# Substitutions in a minibinder against an actinomycete HIT domain protein

The starting design is a 66-residue minibinder that lays its first strand alongside a strand of its target, a HIT domain-containing protein from Actinomycetes.

Target sequence: MWTGDTGTPAGSAMILPRAHRTTVFDLTSREWISTKGLLRRMKDLIAADHAPQGWNVGWNVGPVGGQSVFHAHCHLVPRYAAEPLAGRGIRHWIKDPANRPAARTV

Starting binder: SLEEIKEKYGNGPMLVLMKDKNGNVRLFDSEANLVPKEADMVADAAAADDDLTKEEATQLIEEMKQ

Modelled complex:
């Protein structure tokens, strides 16, 4: 059930390699395959406790992409229909008019 | 030993940090098994014998708690 609290929802998870990999593009095949299995298993565990209606799964890469810790980590975020922004995915903020360069005054 | 390493981290190349209902961050291994550590010891456990530094683990945990 959506609680309405600010910040990262309860049941949010990060999946990351034990070895240092800076970004998702640096994962080995073994690490990538393990990540796929973990996504399913953690989704099932989180769904049992929190009953979300949707998910975001994603990696931020580099400072421009929003990566603040340079050890690769995958976000697994439960989403709820009651969210004011339900239905908005990662491209929503990229496409926001606020994400355009400021116009110069003529 | 190998068996001590398996008990501590399970078997596999990945870790999971998850925010629970109480706002505490928990650690899981590559088989999605809960690593039985108190919430205030999770950063140490995540950084133990891994290339993830204690500072990185602390930063990730702080971001999750926001």
């Amino acid at each position: 059930m959506w609680t309405g609290d600010t910040g990262t929802p309860a049941g949010s998870a990060m999946i990351l390699p034990r070895a240092h990999r800076t970004t998702v593009f640096d994962l080995t095949s073994r690490e990538w395959i393990s990540t796929k299995g973990l996504l399913r298993r953690m989704k099932d565990l989180i769904a049992a406790d929190h009953a979300p209606q949707g998910w975001n799964v994603g990696w931020n890469v580099g400072p421009v992409g929003g990566q603040s810790v340079f050890h690769a980590h995958c976000h697994l975020v439960p989403r709820y229909a009651a969210e004011p922004l339900a239905g908005r995915g990662i491209r929503h903020w990229i496409k926001d008019p606020a994400n355009r360069p400021a116009a110069r005054t003529v | 030993s190998l068996e001590e390493i398996k008990e501590k981290y399970g078997n596999g190349p990945m870790l999971v940090l998850m925010k629970d209902k109480n706002g505490n961050v928990r650690l899981f291994d590559s088989e999605a098994n809960l690593v039985p550590k108190e919430a205030d010891m999770v950063a140490d456990a995540a950084a133990a014998d891994d290339d993830l530094t204690k500072e990185e683990a602390t930063q990730l945990i702080e971001e999750m708690k926001q």

Every structure and outcome here is computed, and no affinity has been measured.

Binder residues L15, L17 and K19 pair through backbone hydrogen bonds with target L16, M14, S12 and G11, while binder M14, V16 and M18 reach toward a target helix carrying L38, M42 and I46. Two binder loops, around P13 and D51, converge on target R18. The binder's third helix covers target M14, V69, H71 and H73.

Each trial modifies the working design, the best so far. Residues belong to the binder unless marked as the target's.

## Trial 1: L15→Q/K21→Q/E56→K

The prediction for this set is strongly unfavorable. Q15 keeps the strand pairing and adds a hydrogen bond to target R18, but Q21 lets go of target D49 and H50, and K56 trades target H71 for H20. Nearby, M14, V16 and M18 each lose some packing. A polar residue in this largely hydrophobic strand may be costly, though the three effects cannot be separated.

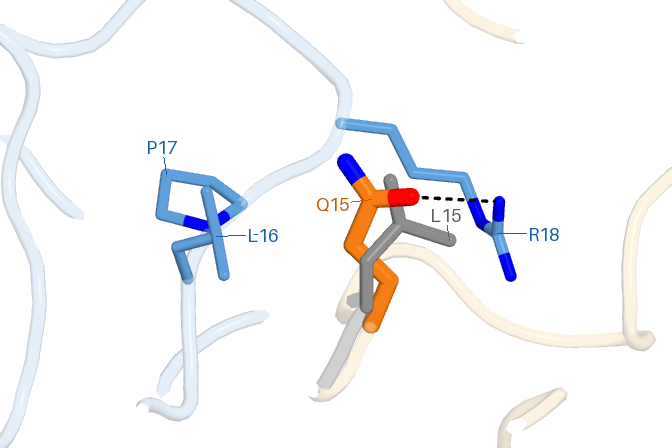
L15→Q beside target L16, P17 and R18, with the old side chain gray, the new one orange and target residues blue. The close-ups each come from a single predicted structure, whose polar contacts are dashed; the discussion ignores those that don't recur across predictions.

## Trial 2: M18→E/S30→G/E31→K

This change seems to hurt predicted binding badly. M18 lies against target G11, A13 and I46; glutamate instead touches target M42 and brings its charge close to target D49. K31 loses the salt bridge to target R41, while position 30 stays marginal. A carboxylate in a greasy site, beside another acid, is the likeliest problem.

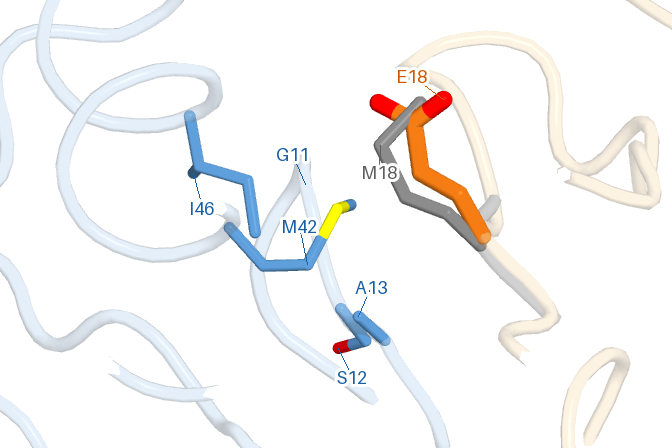
M18→E among target G11, A13, M42 and I46.

## Trial 3: G12→E/L15→E/D50→Q

Compared with the working design, this variant is predicted to have reduced affinity. Both new glutamates form salt bridges with target R18, while Q50 gives up the existing one and P13 slips off target R30 and E31. Extra charge pairing around the arginine apparently does not repay what is disturbed.

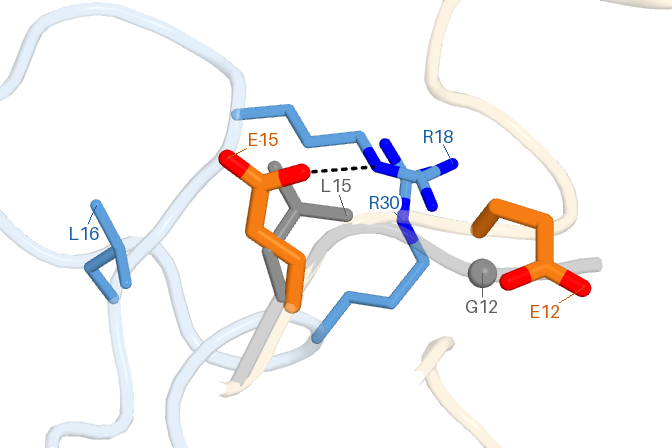
L15→E and G12→E with target L16, R18 and R30.

## Trial 4: L17→G/K19→E/A32→I

These substitutions are computed to be highly unfavorable. No reliable bound arrangement emerges, so there are no new contacts to read. L17 and K19 normally supply much of the strand pairing, and A32 rests on target R41. Glycine could loosen the strand, and glutamate cannot replace lysine as a donor to the backbone of target T8.

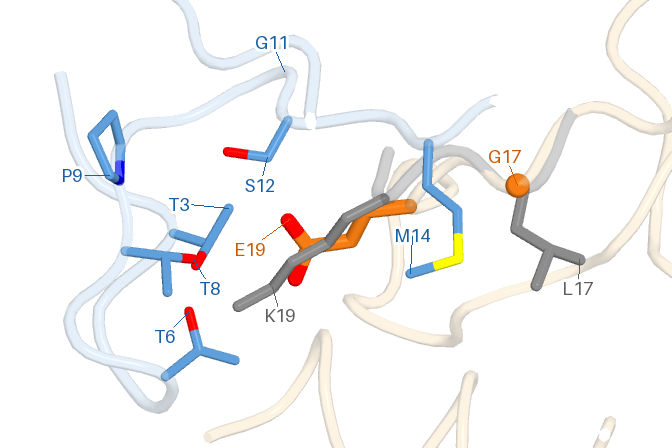
K19→E and L17→G with target T8, G11, S12 and M14.

## Trial 5: P13→I/A32→I/Q59→E

In the model, this combination hurts a great deal. I13 keeps proline's contacts, and I32 extends from target R41 onto L38 and M42. However, F28 loses target M42, E59 nearly leaves target V69, and D51 loses its backbone bond to target R18. Proline's rigidity may matter, or I32 may crowd out F28.

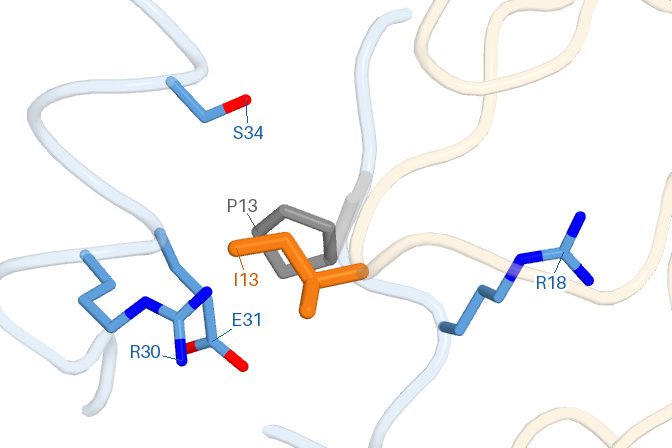
P13→I against target R18, R30, E31 and S34.

## Trial 6: F28→V/L52→T/M64→L

Affinity is expected to fall relative to the working design. V28 still reaches target M42, and L64 keeps target M14 while exchanging A13 for S12. The clearest loss is at position 52: leucine spans target L16 and H71, whereas the shorter, more polar threonine holds neither.

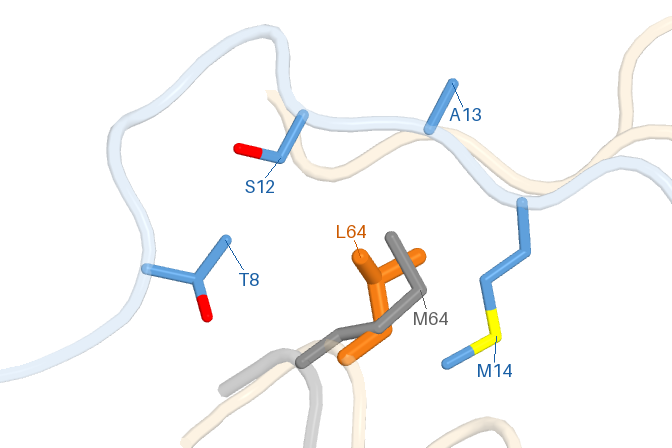
M64→L near target T8, S12, A13 and M14.

## Trial 7: E56→L/M64→L

For this pair the prediction is favorable. L64 retains methionine's packing on target A13 and M14, adds target S12, and makes a backbone hydrogen bond to target T8. L56 keeps target H71 but releases V69, and L60 now reaches that histidine too. The third helix may simply seat better, which suggests L64 was not the trouble in trial 6. Both substitutions enter the working design.

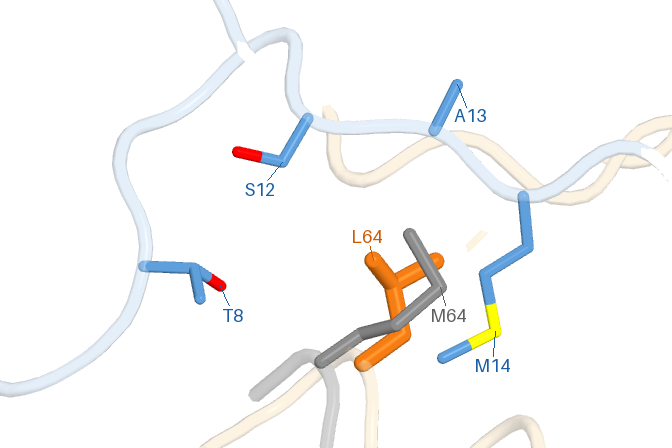
M64→L alongside target T8, S12, A13 and M14.

## Trial 8: G12→E/P13→V/L60→Y

The change appears to damage modelled binding severely. E12 loses glycine's backbone bond to target R18, and V13 no longer touches target S34. Where L60 covers target M14, V69, H71 and H73, tyrosine finds no lasting contact. Two separate parts of the interface thus give way together.

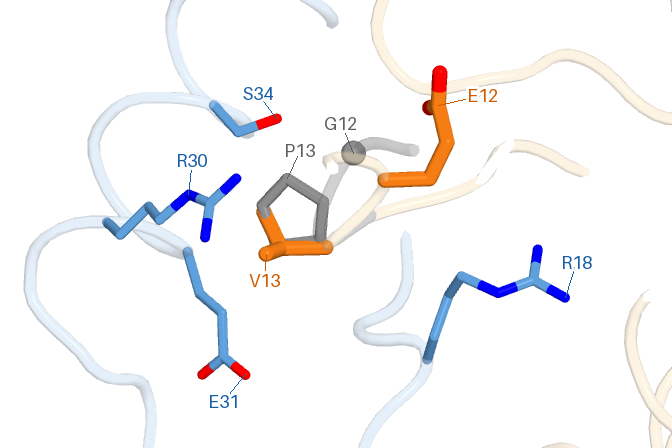
P13→V and G12→E with target R18, R30, E31 and S34.

## Trial 9: K37→V/D49→L/L56→E

Against the working design, this set is predicted to enhance affinity. Position 49 exchanges a salt bridge with target R18 for a backbone hydrogen bond, and G10 and D51 gain backbone bonds to the same residue. The restored E56 sits on target V69 instead of H71, and position 37 stays off the interface. Backbone recognition of target R18 may be the benefit, although no substitution is isolated. All three carry forward.

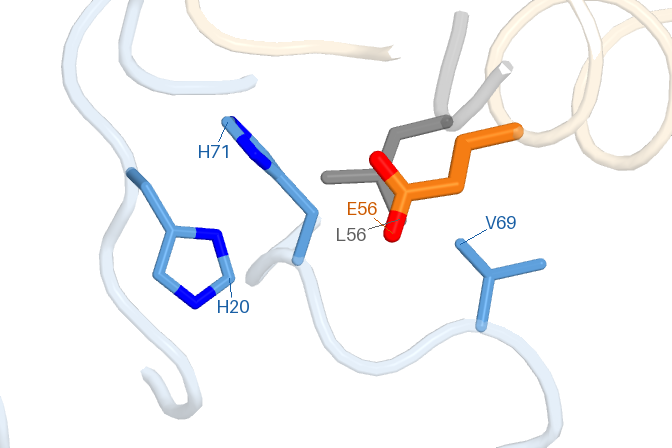
L56→E beside target H20, V69 and H71.

## Trial 10: E31→R/L49→Y/D50→L

The computed effect here is essentially nil. R31 loses the salt bridge to target R41, and Y49 keeps the backbone bond to target R18. L50 still touches that arginine and adds target L16, which L52 gives up. Either gains and losses cancel or these side chains matter little. The working design stays as it is.

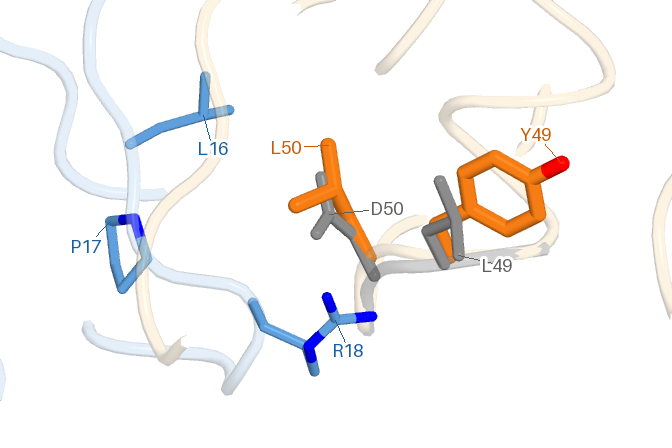
D50→L and L49→Y near target L16, P17 and R18.

## Trial 11: L17→I/Q59→W

This pair seems to hurt in the prediction. I17 retains its backbone bond to target M14 and its packing on target L16, and W59 lies on target V69 as glutamine does. Elsewhere, L15 loses target R18 and K19 loses target A10, hinting at a small strand shift. The substituted residues' own contacts do not explain the result.

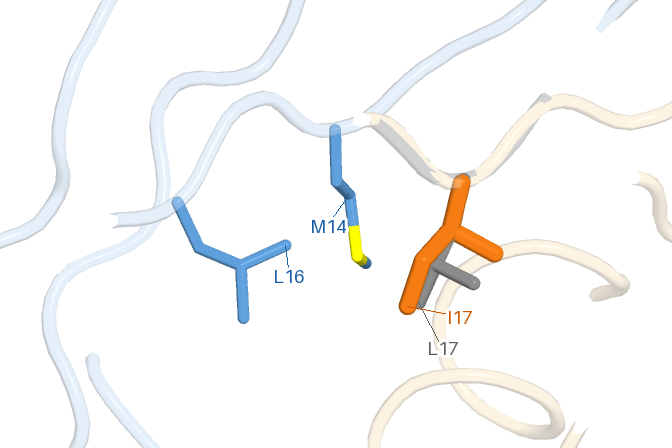
L17→I next to target M14 and L16.

## Trial 12: S30→G/D50→S/D51→E

This variant is predicted to bind more tightly than the working design. S50 still packs against target R18, E51 repeats aspartate's contacts with target R18, A19 and H20, and position 30 remains peripheral. The gain may be indirect: the backbones of Y9 and N11 now bond to target R18 in place of G10, and M14 regains target I15. E31 loses its salt bridge to target R41. All three substitutions are kept.

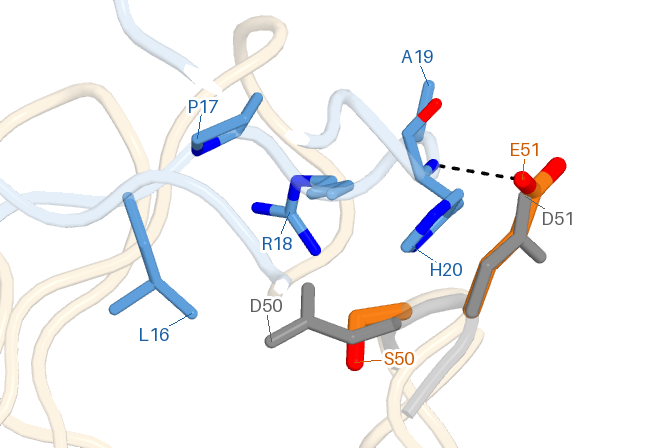
D51→E and D50→S along target R18, A19 and H20.

## Trial 13: E31→L/S50→H/E51→G

The modelled outcome is strongly unfavorable. L31 gains a backbone bond to target R41, but H50 only grazes target R18, and G51 abandons the contacts with target R18, A19 and H20. Y9 and N11 also release the arginine. Glycine's flexibility or histidine's bulk plausibly unsettles this loop.

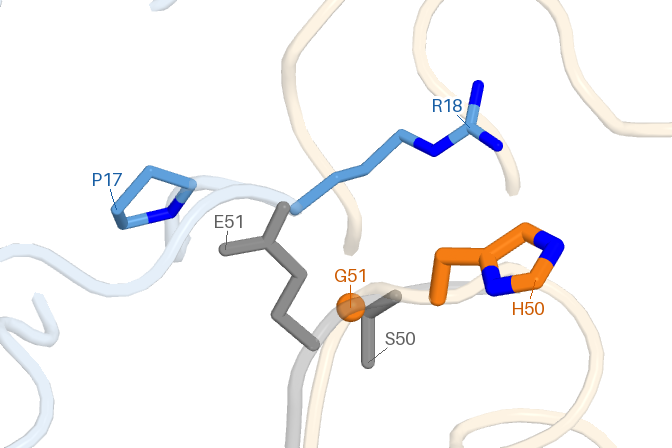
E51→G and S50→H near target P17 and R18, with the old binder laid onto the new pose.

## Trial 14: Y9→F/L15→Y/L60→Y

These aromatic substitutions appear to weaken predicted binding. F9 keeps its backbone bond to target R18, and Y15 adds target P17. Y60, unlike in trial 8, packs more widely than leucine and hydrogen-bonds to target H71 and H73. Only the contact of M14 with target L38 is lost, so the contacts offer little explanation; burying the hydroxyls might carry a cost.

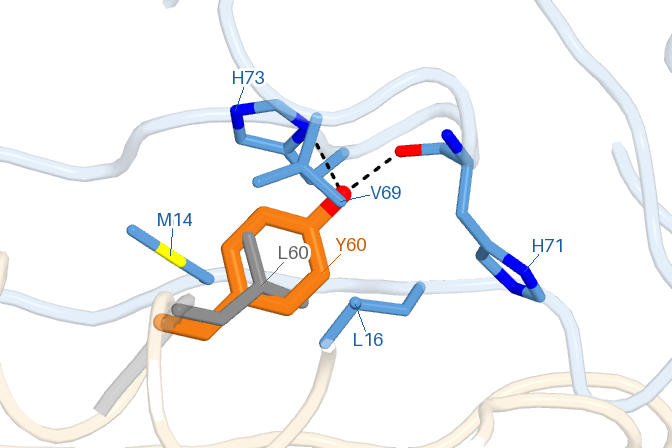
L60→Y among target M14, L16, V69, H71 and H73.

## Trial 15: T53→S/A57→V/Q59→A

Affinity is predicted to be preserved. Positions 53 and 57 make no persistent target contact before or after, and A59 gives up most of glutamine's contact with target V69. That contact looks dispensable, perhaps because E56 and L60 also cover the valine. The set is not carried forward.

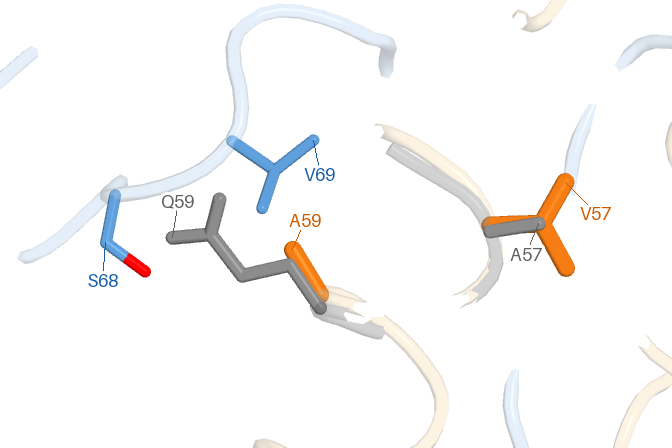
Q59→A and A57→V with target S68 and V69.

## Trial 16: G30→E/E31→R/A32→T

Rewriting this loop has no appreciable computed effect. E30 gains hydrogen bonds to target S34 and R41, while R31 drifts out of an already faint contact. T32 keeps target R41 and adds M42 as F28 loses it, echoing the exchange in trial 5. The new contacts seem to bring no net benefit, and the working design stands.

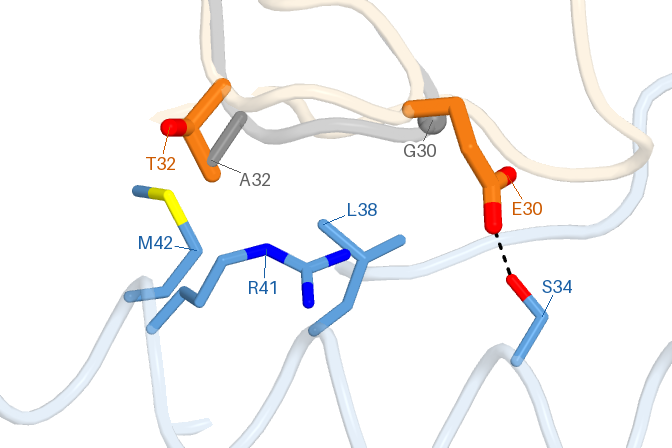
A32→T and G30→E facing target S34, L38, R41 and M42.

## Trial 17: V16→I/S50→E

The model suggests that this change hurts. I16 touches target I15, L38 and M42 just as valine does, but M18 loses target M42. E50 spreads from target R18 onto L16, while L15 and L52 both lose that leucine. Each larger side chain may be displacing useful hydrophobic packing by its neighbors.

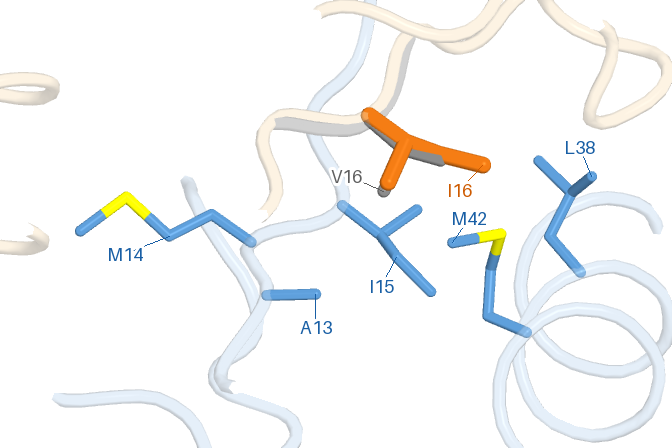
V16→I against target I15, L38 and M42.

## Trial 18: G10→A/E31→D/E51→D

Expected affinity stays level with the working design, which is retained. A10, like glycine, only brushes target R18. D51 reproduces the contacts of E51, so either acid seems to serve. D31 makes a salt bridge and a backbone bond to target R41 without evident reward, while M18 loses target M42.

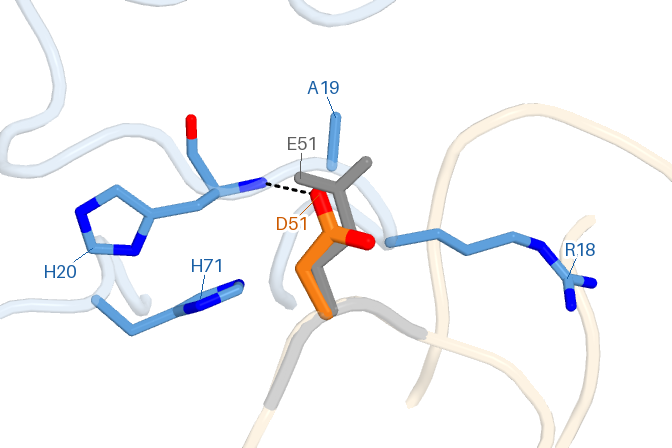
E51→D beside target R18, A19, H20 and H71.

## Trial 19: M14→S/L15→F/E56→R

The prediction for this set is neutral. S14 sheds methionine's broad packing across the target's strand and helix, but forms hydrogen bonds to target S34 and, through its backbone, R18. F15 keeps the strand pairing and adds target P17, and these gains may compensate. R56 stays on target V69, suggesting that charge there is not decisive. The working design is unchanged.

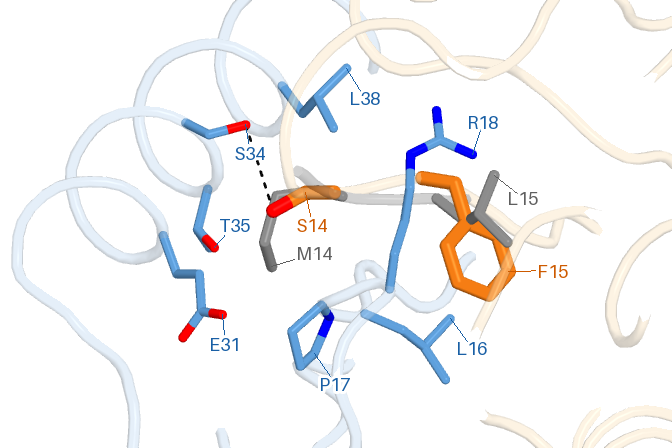
M14→S and L15→F with target L16, P17, R18, S34 and L38.

## The best design and what this target favors

The best design is the one from trial 12: SLEEIKEKYGNGPMLVLMKDKNGNVRLFDGEANLVPVEADMVADAAAALSELTKEEATQLIEELKQ

It differs from the start by S30→G/K37→V/D49→L/D50→S/D51→E/M64→L and is predicted to bind far better, with a confidently modelled interface.

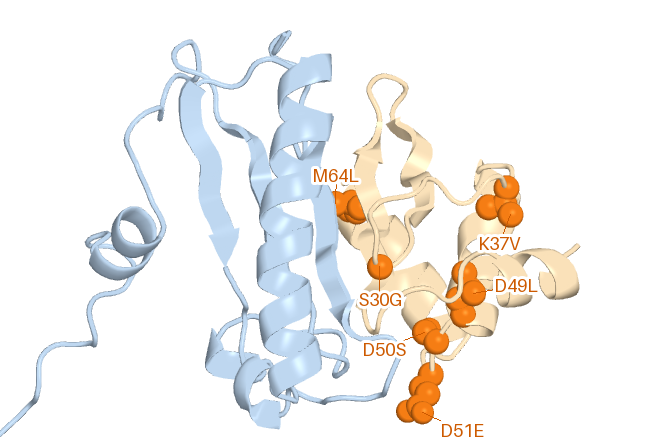
The final complex, with the target pale blue, the binder pale orange and side chains that differ from the start as orange spheres.

Because substitutions always come in groups, preferences at single positions are inferences. The predictions favor an intact paired strand, with leucine or phenylalanine at 15, then V16, L17, M18 and K19. Variants with polar residues at 15 or 18, or with L17→G and K19→E together, fare worse, as do those with isoleucine at 16 or 17. Position 14 can accept serine, at least alongside F15 and R56.

Around target R18, the predictions favor backbone hydrogen bonds over added salt bridges. That means keeping G12 and P13, an aspartate or glutamate at 51, and an uncharged residue such as leucine at 49. Serine, leucine and aspartate are accommodated at 50, whereas glutamine, histidine and glutamate appear only in poorer variants.

Over target M14, L16 and the histidine-bearing loop, the preferred side chains are leucines at 52, 60 and 64. Threonine at 52 and tyrosine at 60 are best avoided, even when the tyrosine adds contacts. Positions 30, 31 and 56 tolerate varied chemistry, and the salt bridge to target R41 looks optional. Overall, the predictions favor a paired strand, snug hydrophobic packing beside it, and loops that offer their backbones to target R18.